Substitutions in a minibinder against a Bacillota AraC/XylS-type protein

A tyrosine on one of the target's helices lay between two helices of the binder, touched by side chains from both. The target was an HTH araC/xylS-type domain-containing protein from Bacillota, and the binder was an 88-residue minibinder. All structures and changes in binding described here were computed, not measured at the bench.

Target sequence: MTDMTGKSDGFRDEKYMIIPTESFEEYMEHPLIRAAYLTDVGFFPKAREHYREREEGADQYILIYCTEGKGIIEVEDQIYTLGKSDAFCIPRNVRHKYYADEKDPWSILWVHFKGENTNYFPLEERKIVHINSRHSDNRMMVLFNLLFRVLERNYTIGNFIYISQVLSLILSEIYFREKVDESSVQDRHVTMVIRYMYQHLHEKLTLEEISEEVQLSKSYLNAVFKAQTGKSPVEFFIHLKMQEACKLLKSTDYYIYEVSSELGYADQYYFSRIFKKVVGVSPKDYKNGDYFYSG

Starting binder: GLEERIARSNSQFRLLVANYNYTREAIQKTQDAMAAGATPEVRADAQELKDLMRDFIDDLEEFYRKGVLTPAQKATIAANIADLKSHL

Computed backbone of the complex, before any changes:
């Protein structure tokens, strides 16, 4: 019969730091510290037999970020299974337990924190955040390493402010980053095409030329651009050109025919008609008036 | 410097002459449309062209005064101004 004894700490190559209350109590009147501060932070690699239970909960939020392996979090009667690239926040003052998977024990980064601005994050939802982004996972590691490095130094007011800002970035990375899904892939495609358009504002671009450059079909580009911008790719390109025209008219001494030429319009009459249709006034009136086009 | 000023003036001359040719095409198309039927839409387009021609004439006149032009280039710009004014 296997003995099922749990451990709250003591893992090989673990790292954790606890900030005594007296170390920062005199700084609690500082608005940035009071807004968000941590009391404990740690890294438990491959935490075999990790087990923790708090029948009355903790007077802090507990964020757990799983970097490898698997584990279980129980909050009251609800069970959550965390794997690699998963984050979970345990609410304050609720009974909970958490433990590593027996066969594939988790590696976790974790932080205990409080503060007045925690109300601006969805920390009470009891919901797994599936990060599943190599970029975001790498940034999380950088942010946690900054916490460890600063906490290895003196407990100064400046260091506590720094820690509060890094903590806020960690929460923002989890809860306010862009999630990977089909809509996110389409956003990247639209962004890539828009970047290409900005590099070619002096040219006439056809849908065929855009399609060939980005290796995406014309029908897909039309669909995704209309869904995300309300315009076809060619219509969007024309609006970008008119935005640049507005900028040149206000920020340079260029004559209208020079602005037209800079944007690939040899025919100033044609340029002026498009500009008026898009912007609402003629280029001359725009240059001389109080109008400002925002798109 | 002077070399950059001359280069810009020559570029401006080429742009203005090209735009004059496009404007002449627009004048002809508008005259043809009016002859085919002077609808309210055609009349509005004709008025819009005249407004843009006045602005273009102003640009040609300023370039005539301020540009670094050869006598031949000055003669061309003056002729273009006179021609456009005759269509107002």
């Amino acid at each position: 019969m296997t003995d099922m004894t749990g451990k709250s700490d003591g893992f090989r190559d673990e790292k954790y730091m606890i900030i005594p209350t007296e170390s920062f109590e005199e700084y609690m009147e500082h608005p940035l510290i009071r807004a968000a501060y941590l009391t404990d932070v740690g890294f438990f690699p491959k935490a075999r037999e990790h087990y923790r239970e708090r029948e009355e909960g903790a007077d802090q939020y507990i964020l757990i970020y799983c970097t490898e392996g698997k584990g279980i979090i129980e909050v009251e009667d609800q069970i959550y299974t965390l794997g690699k690239s998963d984050a979970f926040c345990i609410p304050r003052n609720v009974r909970h337990k958490y433990y590593a998977d027996e066969k594939d024990p988790w590696s976790i980064l974790w932080v205990h924190f409080k503060g007045e601005n925690t109300n601006y994050f969805p920390l009470e939802e009891r919901k797994i955040v599936h990060i599943n982004s190599r970029h975001s996972d790498n940034r999380m590691m950088v942010l946690f390493n900054l916490l460890f490095r600063v906490l290895e130094r003196n407990y100064t007011i400046g260091n506590f402010i720094y820690i509060s800002q890094v903590l806020s970035l960690i929460l923002s990375e989890i809860y306010f980053r862009e999630k990977v899904d089909e809509s996110s892939v389409q956003d990247r495609h639209v962004t890539m095409v828009i970047r290409y358009m900005y590099q070619h504002l002096h040219e006439k671009l056809t849908l065929e030329e855009i399609s060939e450059e980005v290796q995406l079909s014309k029908s897909y580009l039309n669909a995704v651009f209309k869904a995300q911008t309300g315009k076809s790719p060619v219509e969007f390109f024309i609006h970008l050109k008119m935005q640049e025209a507005c900028k040149l008219l206000k920020s340079t001494d260029y004559y209208i025919y020079e602005v037209s030429s800079e944007l690939g319009y040899a025919d100033q009459y044609y340029f002026s008609r498009i500009f008026k249709k898009v912007v609402g006034v003629s280029p001359k009136d725009y240059k001389n008036g109080d109008y400002f086009y925002s798109g | 410097g002077l070399e950059e000023r001359i280069a810009r003036s020559n570029s401006q001359f080429r742009l203005l002459v090209a735009n004059y040719n496009y404007t002449r095409e627009a004048i002809q198309k508008t005259q043809d449309a009016m002859a085919a039927g002077a609808t309210p839409e055609v009349r509005a387009d004709a008025q819009e062209l005249k407004d843009l021609m006045r602005d273009f004439i102003d640009d040609l006149e300023e370039f005539y005064r301020k540009g670094v032009l050869t006598p031949a280039q000055k003669a061309t710009i003056a002729a273009n101004i006179a021609d456009l004014k005759s269509h107002l």

That tyrosine was the target's Y257. Binder helix 1 ran past it and E258 toward Q268 and Y269, while helix 2 also reached the target's Y255, R273 and K284. Each round made one substitution in the template, meaning the best binder so far.

Round 1 made L16->A in helix 1, where the leucine rested against the target's Y257. Predicted affinity rose sharply, and the variant became the template. The alanine still touched Y257, and the binder's N19 and F56 now met that ring too. Binder Q12 traded its packing against Y257 for a backbone hydrogen bond, and binder E62 lost its hydrogen bond to the target's Y255. The smaller side chain may have let the tyrosine settle better between the helices in this particular sequence.

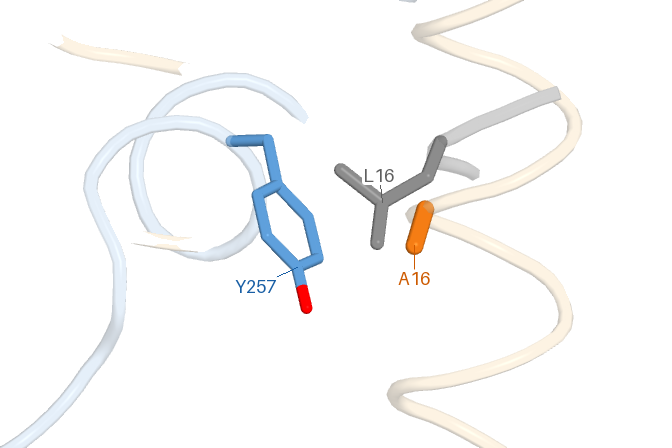
L16->A beside the target's Y257, with the old side chain in gray, the new one in orange and target residues in blue. Throughout, dashed lines are the polar contacts of just the one model drawn; a bond that most other predictions lack is treated as absent in the text.

Round 2 tested S11->R, at a helix 1 serine with no consistent target contact. The substitution was predicted to be advantageous and was carried forward. The arginine formed salt bridges with the target's E258 and E262. Its length and positive charge probably let it reach an acidic patch that serine could not.

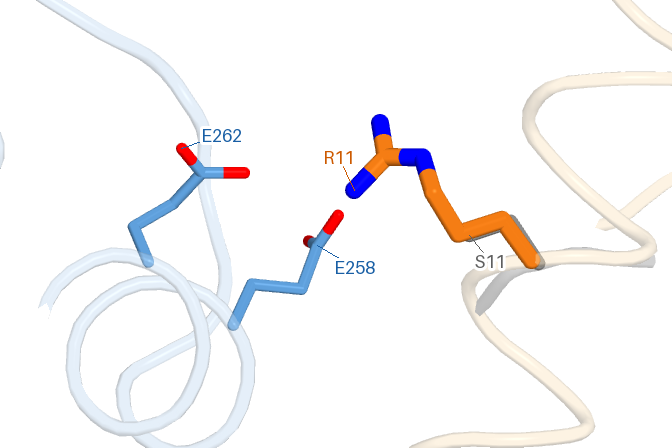
S11->R with the target's E258 and E262.

In round 3, R8->N replaced a helix 1 arginine that had paired with the target's E258 at the start and now paired with D253. Predicted affinity was essentially unchanged, and the template was kept. The asparagine made no lasting contact with the target, which suggested that the salt bridge had contributed little.

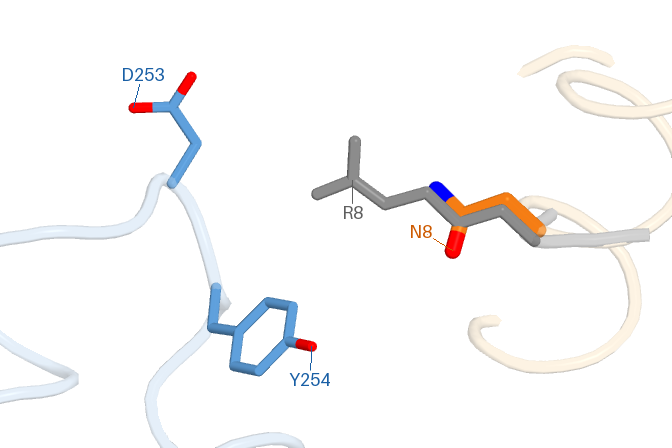
R8->N near the target's D253 and Y254.

Round 4 made L15->H in helix 1, where the leucine lay against the target's Y257, E258 and S261. Predicted affinity fell steeply, so leucine stayed. The histidine kept contact with Y257 and S261 and hydrogen-bonded to the serine, but no longer packed against E258. The new bond probably could not repay the cost of partly burying a polar ring where a nonpolar side chain had fitted.

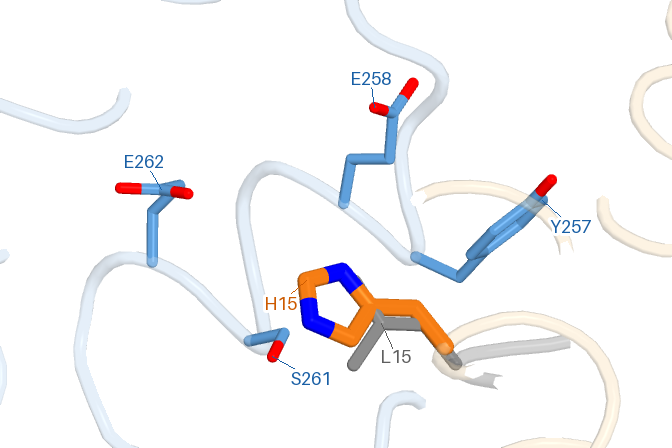
L15->H among the target's Y257, E258, S261 and E262.

Round 5 moved to helix 2 with E48->M. The glutamate lay along the target's R273 and formed a salt bridge with it. The substitution was predicted to be damaging and was dropped. Methionine preserved the packing but not the charge pairing, so the negative charge appeared to be what mattered here.

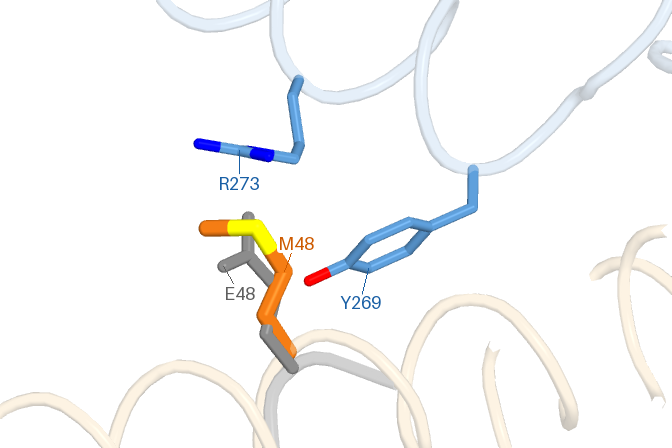
E48->M with the target's Y269 and R273.

Round 6 tried R8->H, again replacing the arginine that paired with the target's D253. The change was predicted to be tolerated, and the template stayed as it was. The histidine only grazed the target's Y254 and E258. Both asparagine and histidine had now removed this salt bridge at no evident cost, as might be expected of a charge pair exposed to water.

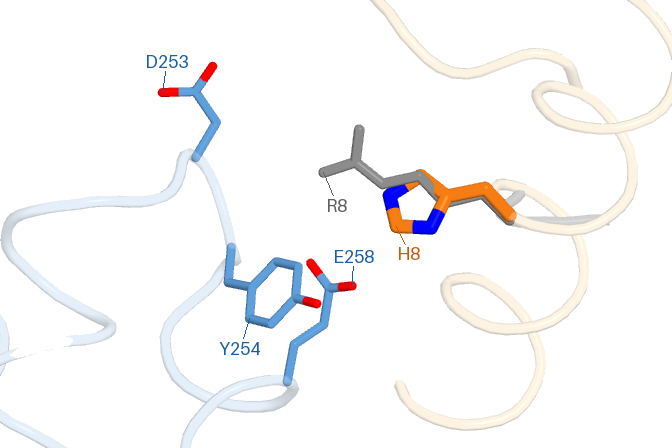
R8->H near the target's D253, Y254 and E258.

In round 7, L49->M altered a helix 2 leucine that leaned on the target's Y269. Predicted affinity held about level, and the substitution was not adopted. Methionine met the same ring, while a salt bridge between the binder's D45 and the target's R273 disappeared. Either nonpolar side chain seemed able to cover this part of Y269.

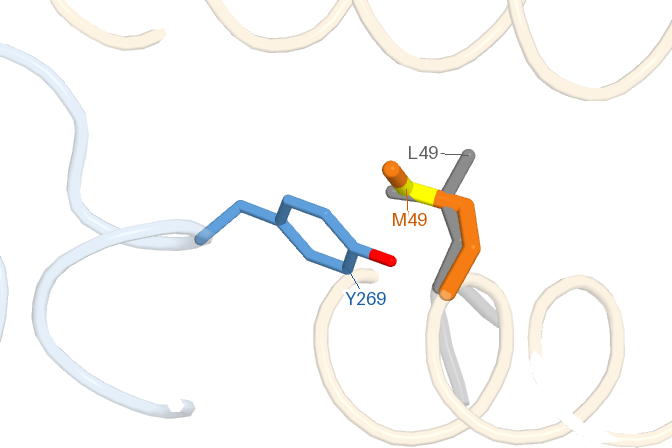
L49->M beside the target's Y269.

Round 8 made Q12->K in helix 1. The glutamine touched the target's Y255 and E258, with a hydrogen bond to E258 and a backbone hydrogen bond to Y257. Predicted affinity hardly moved, and glutamine was retained. Lysine kept the packing and the backbone bond and formed a salt bridge with E258, while binder D45 again lost its pairing with R273. These changes may have offset each other, or a long polar side chain may have sufficed with or without a charge.

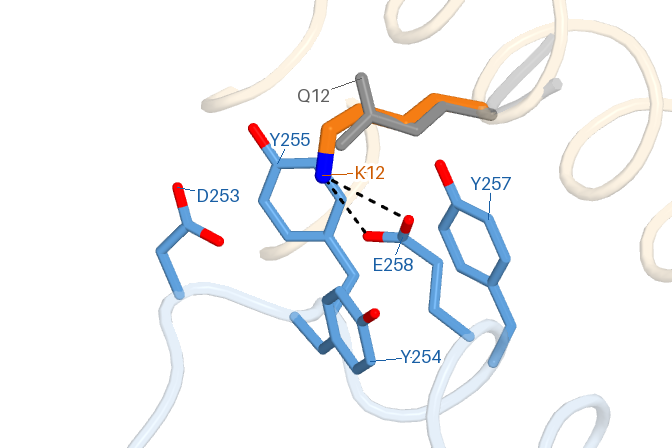
Q12->K with the target's D253, Y254, Y255, Y257 and E258.

Round 9 tested E62->F, at a helix 2 glutamate that sat against the target's Y255. Predicted affinity was lower, and the variant was set aside. Phenylalanine also sat against Y255, so the contacts did not explain the loss. One possibility was that a partly exposed position suited a charged side chain better than a bulky nonpolar ring.

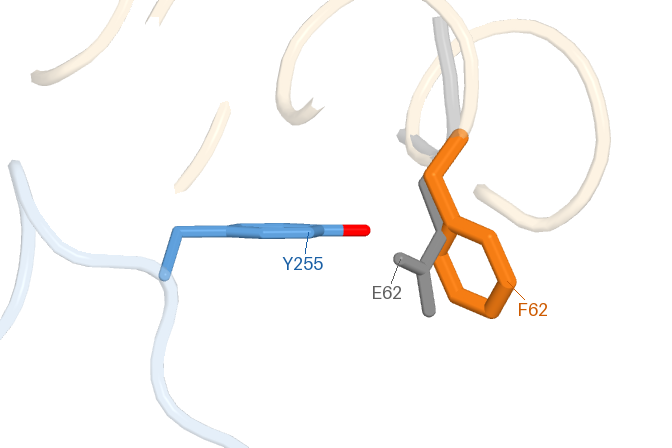
E62->F beside the target's Y255.

In round 10, N19->F replaced a helix 1 asparagine that touched the target's Y257 and Q268 and hydrogen-bonded to both the backbone and the side chain of Q268. Predicted affinity fell, and asparagine stayed. The binder was modelled in a different placement, with the phenylalanine against the target's L169. The ring could not make the amide's hydrogen bonds and was probably too large for its space, which may have disfavored the original arrangement.

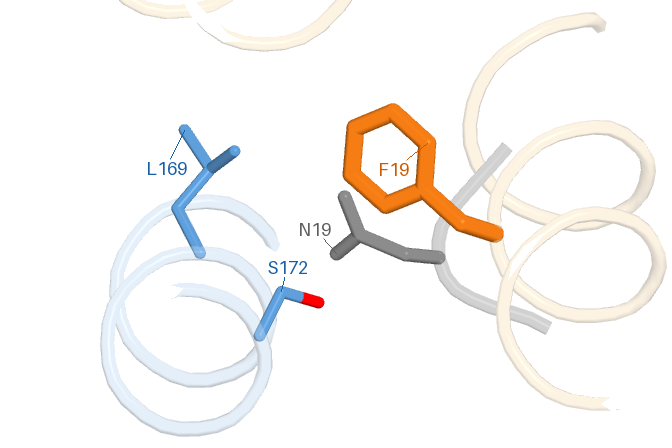
N19->F near the target's L169 and S172, with the old binder superimposed on the new placement.

Round 11 made L52->F in helix 2, where the leucine contacted the target's Q268 and Y269. Predicted affinity was higher, and this variant became the template. Phenylalanine kept both partners. Elsewhere, binder A26 regained contact with Y269, binder F56 reached Q268, and binder D59 formed a salt bridge with the target's K284. The binder gave up the backbone bond from Q12 to Y257, the bond from N19 to the Q268 side chain, and the pairing of D45 with R273. A broader ring plausibly fitted Q268 and Y269 better, though the surrounding adjustments may have shared in the gain.

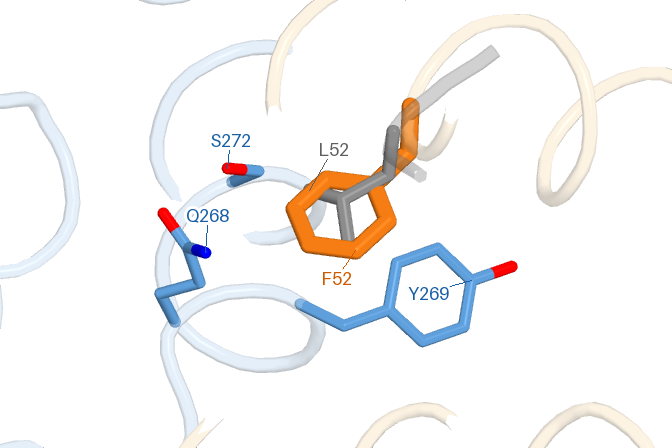
L52->F with the target's Q268, Y269 and S272.

Round 12 tried F63->Y, at a helix 2 residue that packed against the target's Y255 and made a backbone hydrogen bond to it. The substitution was predicted to be tolerated but was not carried forward. Tyrosine reproduced both interactions, and its added hydroxyl apparently found nothing useful to do.

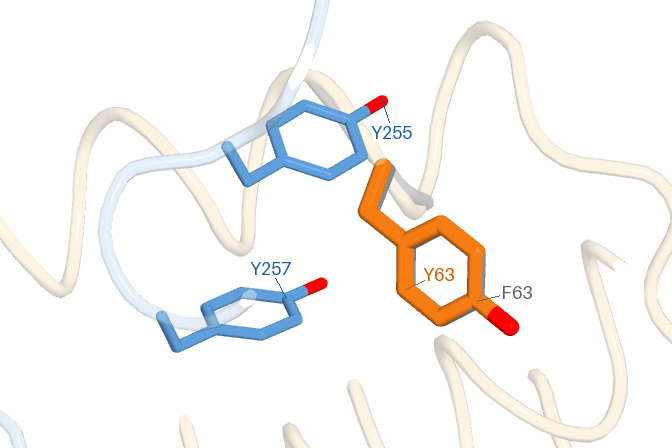
F63->Y near the target's Y255 and Y257.

In round 13, K66->T shortened a helix 2 lysine that only brushed the target's Y255. Predicted affinity was about the same, leaving the template unchanged. Threonine made equally marginal contact, consistent with a position at the rim of the interface.

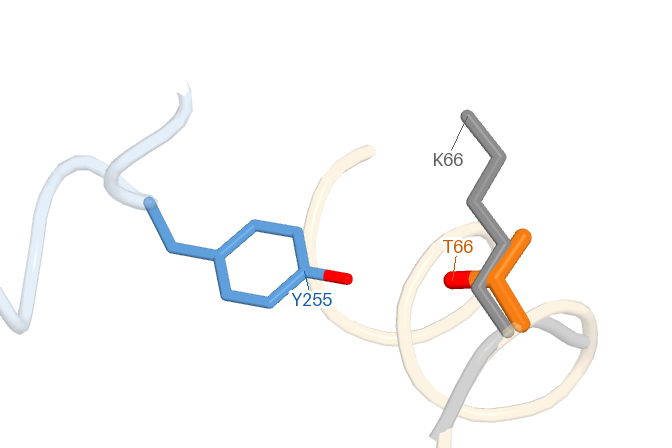
K66->T near the target's Y255.

Round 14 made A16->L, restoring the starting leucine where alanine touched the target's Y257. Predicted affinity showed no clear change, and alanine remained in the template. Leucine contacted Y257, and the binder's Q12 and D59 took the place of N19 and F56 against that ring. Q12 also left the target's Y255, and binder R8 gained a hydrogen bond to the backbone of D253. The large effect in round 1 therefore seemed to depend on context. With R11 and F52 present, the interface may have accommodated either arrangement around Y257, although no variant showed which of them was responsible.

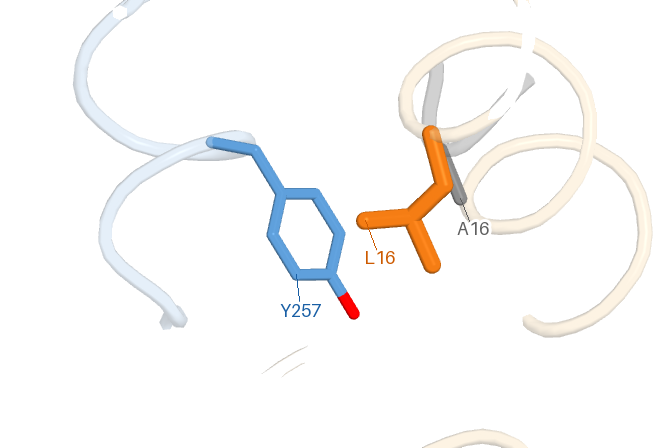
A16->L beside the target's Y257.

The best design overall was the template from round 11, carrying L16->A, S11->R and L52->F. Its predicted affinity was far higher than that of the start, and its interface was modelled with confidence.

Final binder: GLEERIARSNRQFRLAVANYNYTREAIQKTQDAMAAGATPEVRADAQELKDFMRDFIDDLEEFYRKGVLTPAQKATIAANIADLKSHL

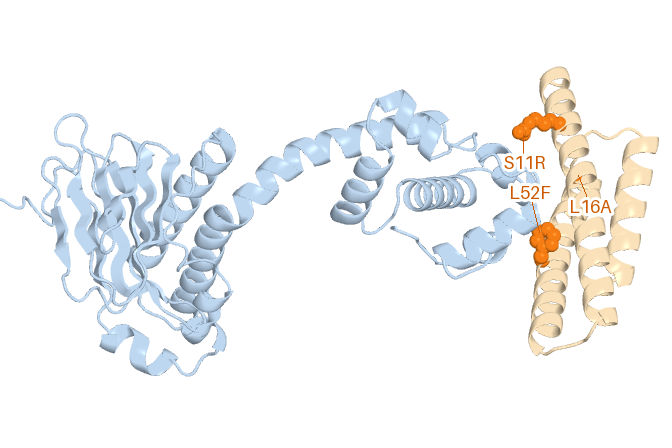
The whole final complex, with the target in pale blue, the binder in pale orange and the side chains that differ from the start as orange spheres.

Taken together, the predictions favored a binder that covered the target's Y255, Y257 and Y269 and met selected nearby charges with opposite ones. On helix 1, that meant a nonpolar leucine at 15 against Y257 and a small hydrogen-bonding amide at 19 against Q268. Alanine at 16 was strongly preferred in the starting sequence, though leucine did about as well later. Arginine was favored at 11, near the target's E258 and E262, but its salt bridges were not among the consistent contacts of the final model. On helix 2, the predictions favored an acid at 48 opposite R273, an aromatic ring at 52 against Q268 and Y269, and glutamate over phenylalanine at 62. The binder's Y22, A26, D55, F56 and D59 also lined the interface but were never varied.

Binder positions 8 and 66 were permissive, while 12, 49 and 63 accepted side chains of similar size and character. The substitutions to avoid, by these predictions, were histidine at 15 above all, then phenylalanine at 19 or 62 and loss of the negative charge at 48.